Target, a halobacterial output domain-containing protein: MCGSTFDPDDESTEPPEGNSTYVFEREPTEFVSDTVVRAVSNVTGDPAVKIPPLARRLDPDALDTLFDRPDFDGDGATPSLAFVWHGCALTVNGDSVSVSPIDTSGQTG

Starting binder, a nanobody (VHH) of 115 residues: QVQLQESGGGLVQPGGSLRLSCAASGSISSILLMGWYRQPPGKQREWVATIINPDITIYADSVKGRFAISRDNAKNTVYLQMNDLKPEDTAVYYCNAMRRGGDSWGQGTQVTVSS

A model of the two together, with the target as the first chain:
């Protein structure tokens, strides 16, 4: 919240493409897909019922199953999945979801 | 209920390429995701790559940039294009299909990278 304009000498005046990354920890009672929906709902302000179903973007059961596999924590860092959904860039692992609102230049597959 | 048939393994020199195929049959509508695992000699099976519909792909760090997983939904076939192969890629490669009723596995195909 210290984004105050009080510091007139700081010429880092480009508000970054405005984009904070918001991190949502997975609650103990959630599947990863639940956390994804909650995260996007909170960042966009849209209630979940107004967001197109996640299933249109990727199979939520597949997402949940993948991150719960004991043999998915591969040969290094914990794997993470990145995708765009409902105007947000998401990075998902088994513990948390990071969400950033995107502009048109942030489109990725 | 799902059968997986792998093909494409073989012996190749370092720096070479192979393309593995995995054809799925049976109760294919029950498949949630497909992927490739490998078991190097004397080691535990390790995850290599996963594809989620639509074409979202995830790779183990050791193969990023060299391997590409893809899917032909009309043929119910998943591919693993392996480029710039290294001796440490030597392993039996297994196709996996995750279903709500549990996993299905192929019999494995041997990939040997040796000069």

The site on the target comprised helical residues (Arg57, Asp61, Ala62, Leu63, Thr65, Leu66), strand residues (Leu81, Ala82, Phe83) and loop residues (Leu58, Asp59, Arg69, Asp71, Phe72, and Ala77 through Ser80). Residues are numbered sequentially along each chain, not by an antibody scheme. All structures and binding changes were computed, and none was confirmed by measurement.

In the starting model, binder Leu32 and Leu33 in CDR1 lay against target Ala62. In CDR2, Thr50 met target Leu66, while Ile56 and Ile58 flanked target Leu81. Framework Trp47 rested on target Phe72 and Pro79, and framework Tyr37 joined Met98 and Asp103 of CDR3 around target Arg69. Each round mutated the parent sequence, meaning the best design up to that point, and was compared with it.

Round 1 changed binder Asn53 to Gly in CDR2, which was predicted to be neutral for binding. The asparagine had only grazed target Arg57, Leu58 and Asp59, and glycine made no lasting contact, so the side chain probably contributed little. The parent sequence was retained.

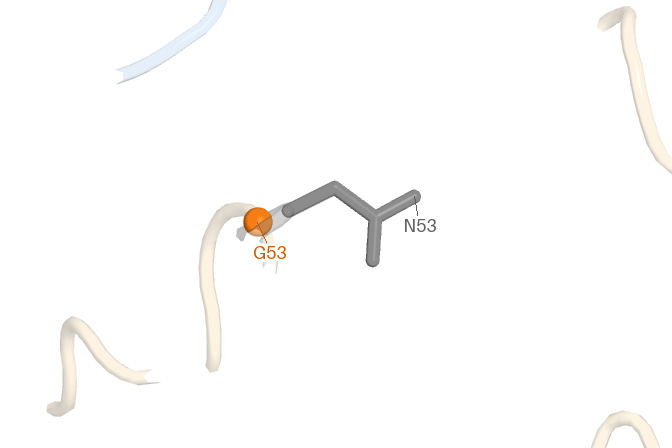
Asn53 to Gly, with no target residue near enough to draw; close-ups show the old side chain in gray, the new one in orange and target residues in blue. In every panel, a dashed line is a polar contact in that particular model; the description keeps to bonds found in a majority of the models.

In round 2, the binder with Asn96 mutated to Glu in CDR3 was a weaker predicted hit than the parent sequence and was set aside. A marginal contact with target Arg69 became a salt bridge, so the contacts alone did not explain the loss. Binder Asp103 already paired with that arginine, and a second carboxylate may not have repaid the cost of shedding water.

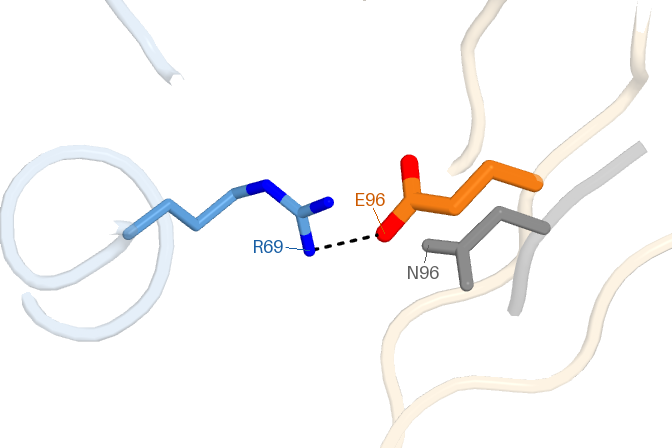
Asn96 to Glu, shown with target Arg69.

Round 3 combined Leu33 to Ala with Asn53 to Ser, after which predicted binding was enhanced. Leu33 had packed against target Ala62 and Leu66, and Asn53 had sat at the edge of the site, but neither replacement kept a stable contact. Binder Met98, however, now reached target Ala62, perhaps because the smaller side chains let the surfaces settle together. Neither mutation was tested alone, so the gain belonged to the pair. Both entered the parent sequence.

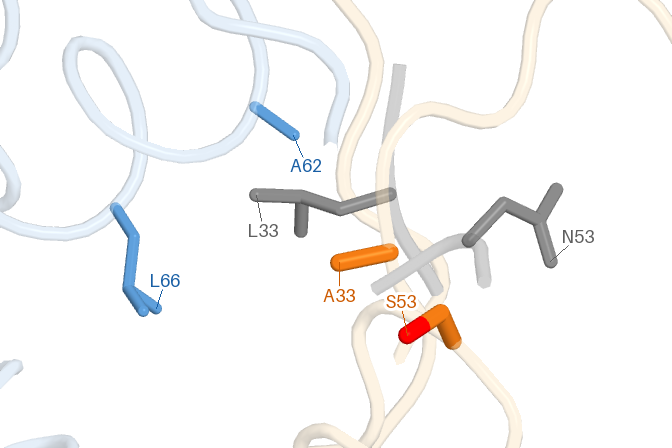
Leu33 to Ala and Asn53 to Ser, shown with target Ala62 and Leu66.

In round 4, Met98 to Arg was predicted to give a poorer binder than the parent sequence and was not kept. Methionine had lain across target Ala62, Thr65, Leu66 and Arg69. Arginine stayed against Thr65 and Arg69 and hydrogen-bonded to their backbone, but it left Ala62 and Leu66 and put a positive charge beside Arg69. Binder Ile52 gained contact with Ala62, while binder Asp103 came near the similarly charged target Asp71. The charged side chain probably suited this partly nonpolar surface less well than methionine did.

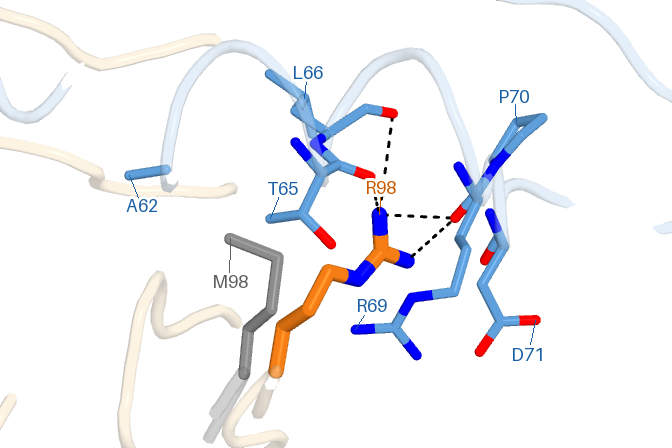
Met98 to Arg, shown with target Ala62, Thr65, Leu66, Arg69, Pro70 and Asp71.

Round 5 introduced Ile52 to Val in CDR2, with the expectation from the model that binding was about unchanged. Isoleucine had lightly brushed target Ala62, Leu66 and Leu81, and valine still brushed Ala62 and Leu66. Binder Ile58 also slipped away from target Pro79 and Ser80. Removing a methyl group from such a loosely engaged position appeared to matter little, and the parent sequence stood.

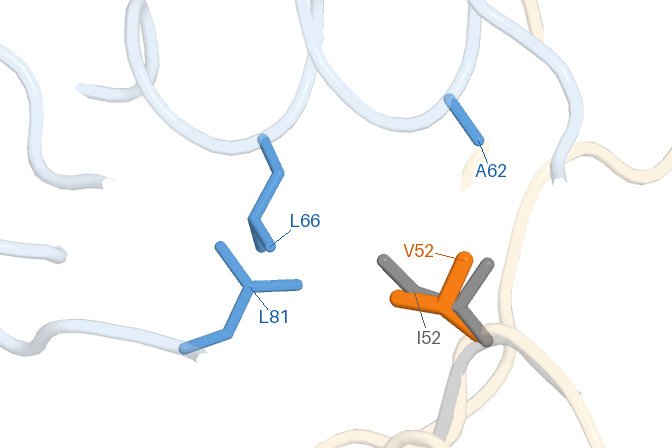
Ile52 to Val, shown with target Ala62, Leu66 and Leu81.

Round 6 changed binder Ile58 to Asn, which was computed to be destabilizing for binding. Isoleucine had packed against target Phe72, Pro79, Ser80 and Leu81. Asparagine engaged only Ser80, adding hydrogen bonds to that residue, including its backbone. Although binder Ile52 moved onto Leu81, the new bonds apparently did not compensate for the nonpolar contact lost at position 58. The mutation was dropped.

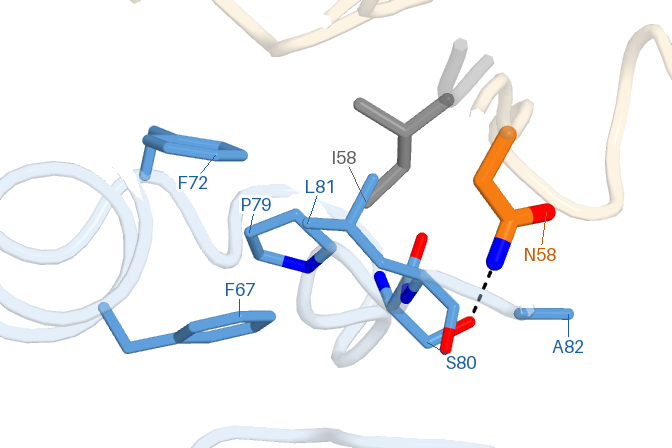
Ile58 to Asn, shown with target Phe67, Phe72 and Pro79 through Ala82.

In round 7, the binder carrying Ile58 to Leu was a comparable predicted hit to the parent sequence. Leucine kept target Phe72 and Leu81 and exchanged Pro79 and Ser80 for Leu66. One set of hydrophobic contacts thus seemed to substitute for another, and isoleucine remained in place.

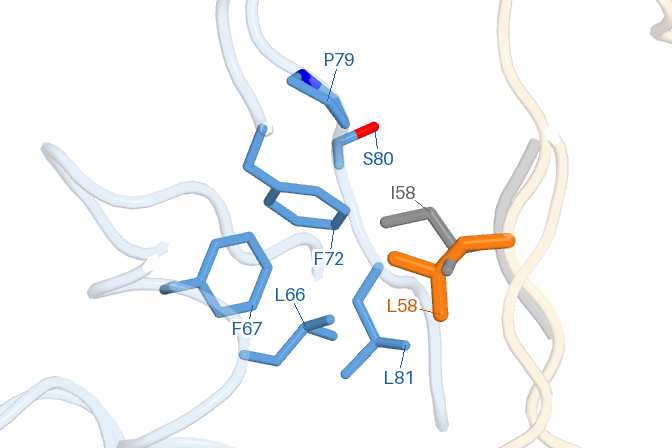
Ile58 to Leu, shown with target Leu66, Phe67, Phe72 and Pro79 through Leu81.

Following Leu32 to Val in round 8, predicted binding was reduced. Leucine had spanned Asp61, Ala62 and Thr65 on the target helix. The shorter valine held Ala62 and picked up Asp59 but lost Asp61 and Thr65, which suggested that leucine's reach along the helix was useful. The parent sequence kept Leu32.

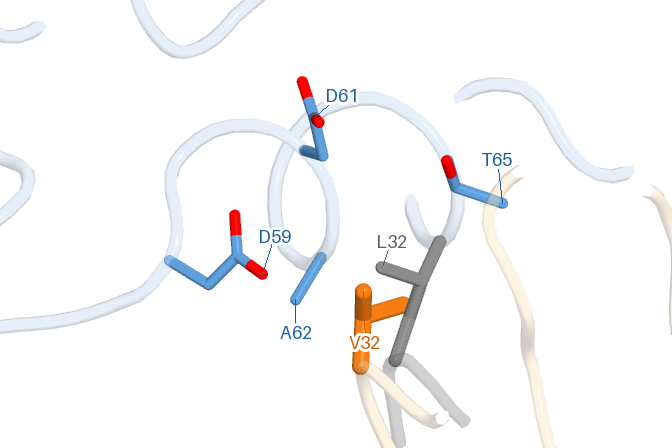
Leu32 to Val, shown with target Asp59, Asp61, Ala62 and Thr65.

Round 9 paired Leu32 to Tyr with Asp55 to Ser and was predicted to yield a much poorer binder. Tyrosine stayed on target Asp61 and Ala62 but lost Thr65. In CDR2, Asp55 had formed a salt bridge with target Arg57, whereas serine made no persistent contact. Binder Met98 also lost Ala62. Poorer fit at the helix and the missing ion pair could both have contributed, but their effects were not separable. Both mutations were discarded.

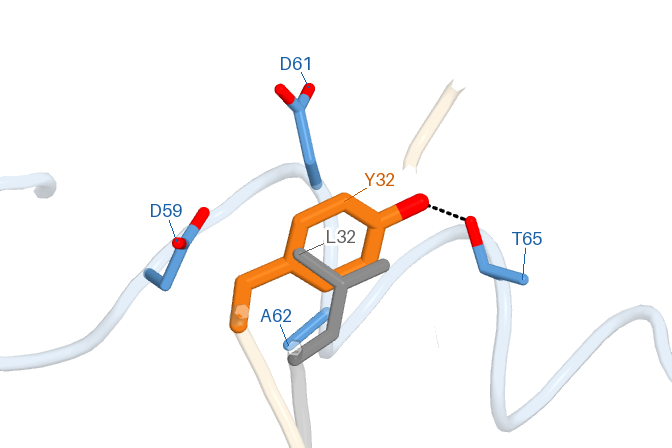
Leu32 to Tyr, shown with target Asp59, Asp61, Ala62 and Thr65.

In round 10, the model suggested that Ile58 to Thr strengthened binding. Threonine gave up target Phe72 but stayed packed against Pro79 and Leu81, and it hydrogen-bonded to the backbone of Ser80. Branched like isoleucine but bearing a hydroxyl, it plausibly combined the polar bond seen with asparagine and the Leu81 contact that asparagine had lost. Thr58 joined the parent sequence.

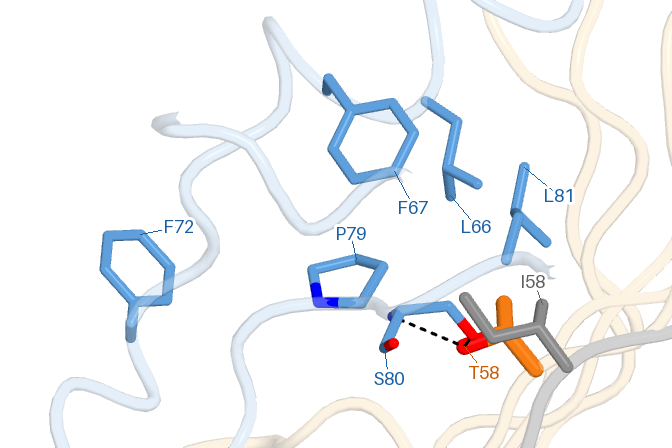
Ile58 to Thr, shown with target Leu66, Phe67, Phe72 and Pro79 through Leu81.

Round 11 tested Met98 to Arg in the updated parent sequence, and the predicted effect on binding was destabilizing. As before, arginine packed against target Thr65 and Arg69 and bonded to their backbone, but lost Leu66. This time it also formed a salt bridge with target Asp71, and the backbone of binder Arg99 bonded to target Arg69. These additions apparently did not offset the lost packing and the like charges, with Arg98 near target Arg69 and binder Asp103 near target Asp71. Met98 was retained.

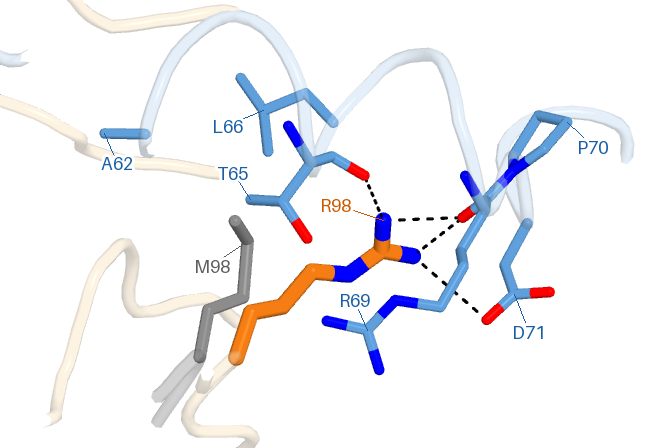
Met98 to Arg in the Thr58 background, shown with target Ala62, Thr65, Leu66, Arg69, Pro70 and Asp71.

In round 12, the binder with Arg100 mutated to Tyr in CDR3 was modelled as a weaker hit than the parent sequence. Arginine had made a salt bridge with target Asp61. Tyrosine hydrogen-bonded to and lay against the same residue, and binder Ile56 gained contact with target Arg57. A neutral hydroxyl was probably a poorer partner for the carboxylate than a positive charge, and the mutation was not adopted.

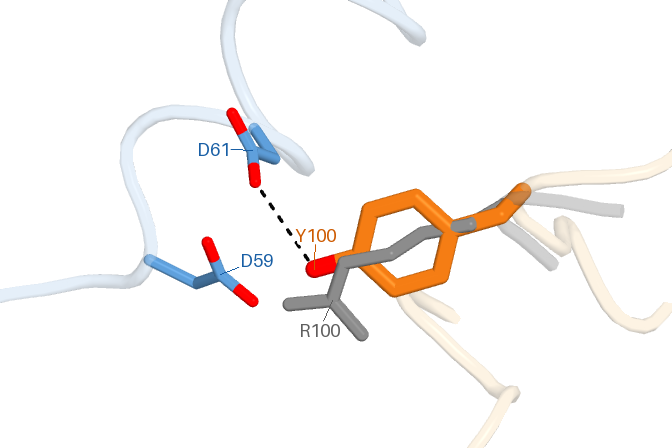
Arg100 to Tyr, shown with target Asp59 and Asp61.

After Thr50 to Asn in round 13, computed binding was reduced, leaving the parent sequence as it was. Both side chains packed against target Leu66, so the local contacts gave no clear explanation. An amide may have been a less suitable neighbor for leucine than threonine's methyl group. Binder Glu46 also approached the similarly charged target Asp75.

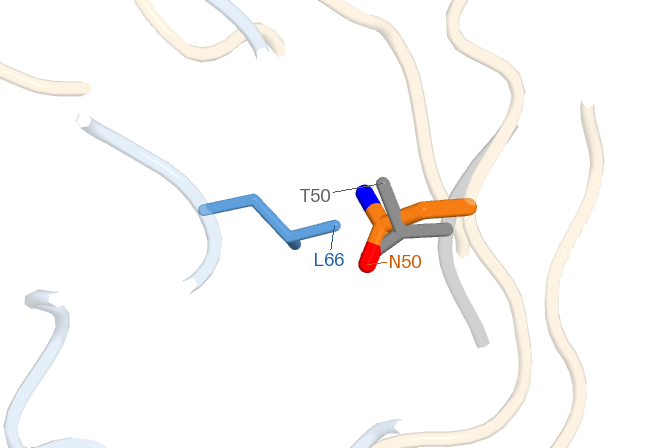
Thr50 to Asn, shown with target Leu66.

In round 14, Leu32 to Arg together with Arg100 to Tyr was predicted to leave the design a poorer binder. Arg32 formed a salt bridge with target Asp59 and kept Ala62, but lost Asp61 and Thr65. Tyr100 made only a glancing contact with Asp61 in place of the former salt bridge, and binder Asp103 drew close to target Asp71. Tyr100 alone had already been unfavorable, so the effect of Arg32 was uncertain beyond its failure to rescue that loss. Neither mutation was carried forward.

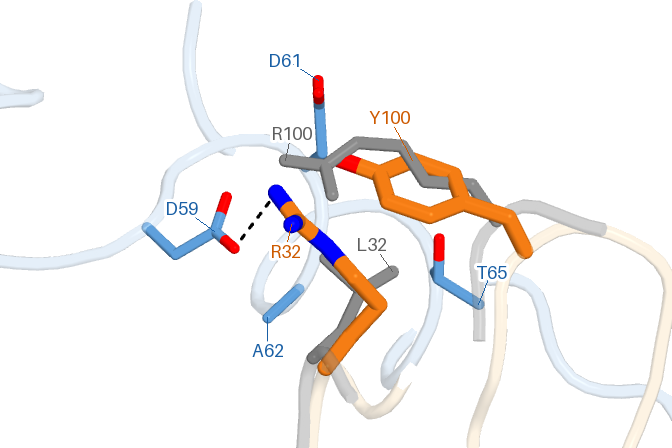
Leu32 to Arg and Arg100 to Tyr, shown with target Asp59, Asp61, Ala62 and Thr65.

Round 15 changed Met98 to Tyr, which was expected from the model to weaken binding greatly. Tyrosine contacted target Thr65, Leu66 and Arg69 just as methionine had, and binder Ile52 gained target Leu63, so the contacts did not account for the drop. A rigid ring may have fitted poorly where a slender chain could adapt. Given the arginine results, this position appeared to favor a side chain that was both flexible and uncharged, and Met98 stayed.

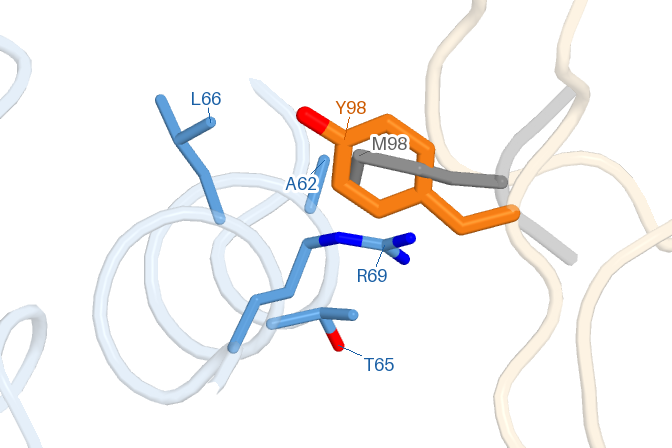
Met98 to Tyr, shown with target Ala62, Thr65, Leu66 and Arg69.

Round 16 introduced Ile56 to Leu in CDR2, which was predicted to be stabilizing for binding. Both isomers packed against target Leu58, Leu81 and Phe83, so no new partner explained the gain. Leucine branches farther from the backbone and may have fitted this hydrophobic cluster more closely. The mutation was added to the parent sequence.

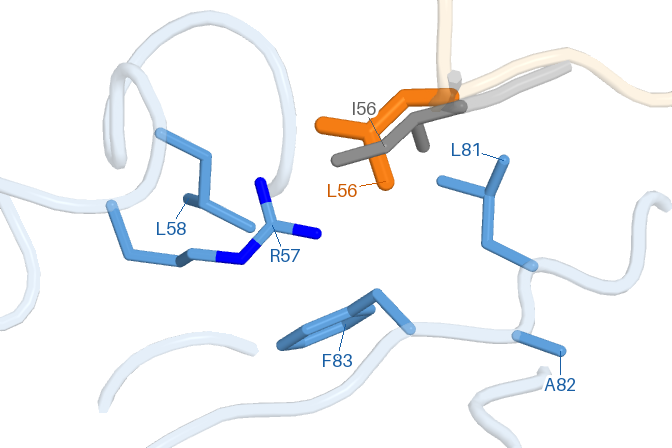
Ile56 to Leu, shown with target Arg57, Leu58, Leu81, Ala82 and Phe83.

In round 17, the binder with Asp55 mutated to Tyr was a weaker predicted hit than the parent sequence and was not kept. The salt bridge with target Arg57 disappeared, tyrosine found no stable partner, and binder Ile52 lost target Ala62. Serine had removed the same bridge in round 9, and this single mutation supported the inference that the negative charge was useful.

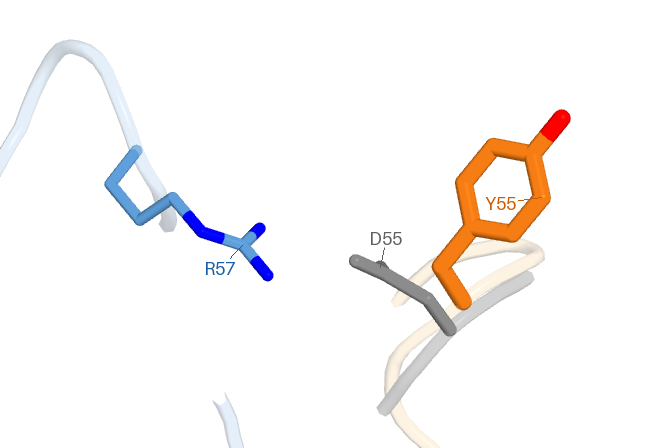
Asp55 to Tyr, shown with target Arg57.

The best design overall carried Leu33 to Ala, Asn53 to Ser, Ile56 to Leu and Ile58 to Thr. It was predicted to bind far better than the starting nanobody, and its interface was modelled with confidence.

Final binder sequence: QVQLQESGGGLVQPGGSLRLSCAASGSISSILAMGWYRQPPGKQREWVATIISPDLTTYADSVKGRFAISRDNAKNTVYLQMNDLKPEDTAVYYCNAMRRGGDSWGQGTQVTVSS

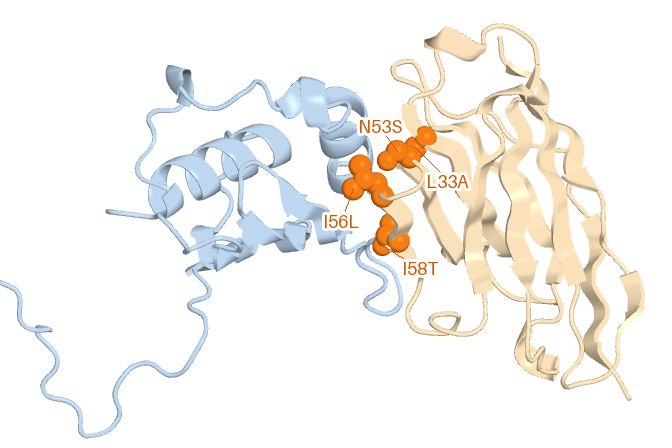
The whole final complex, with the target in pale blue, the binder in pale orange and side chains that differ from the start as orange spheres.

Taken together, the predictions favored aliphatic side chains of well-matched shape at the center of the interface. These were binder Leu56 against target Leu58, Leu81 and Phe83, binder Met98 across target Ala62, Thr65, Leu66 and Arg69, and binder Leu32 along target Asp61, Ala62 and Thr65. Threonine was preferred at binder position 58, where it both packed against target Pro79 and Leu81 and bonded to the Ser80 backbone, and was favored over asparagine at position 50 beside target Leu66. Small residues at binder positions 33 and 53 were favored as a pair, and position 52 tolerated valine. Around this center, the predictions favored an acid at binder position 55 for target Arg57 and a base at position 100 for target Asp61. Binder Tyr37 and Asp103 at target Arg69, and Trp47 on target Phe72, Ala77 and Pro79, also supported the modelled interface but were never varied.

The predictions disfavored arginine or tyrosine at binder position 98, shortening Leu32 to valine, an amide at position 50 or 58, an added acid at position 96, and tyrosine in place of the charged residues at 55 and 100. A new hydrogen bond or salt bridge was not enough on its own, and the favored designs generally preserved nonpolar packing and the existing ion pairs.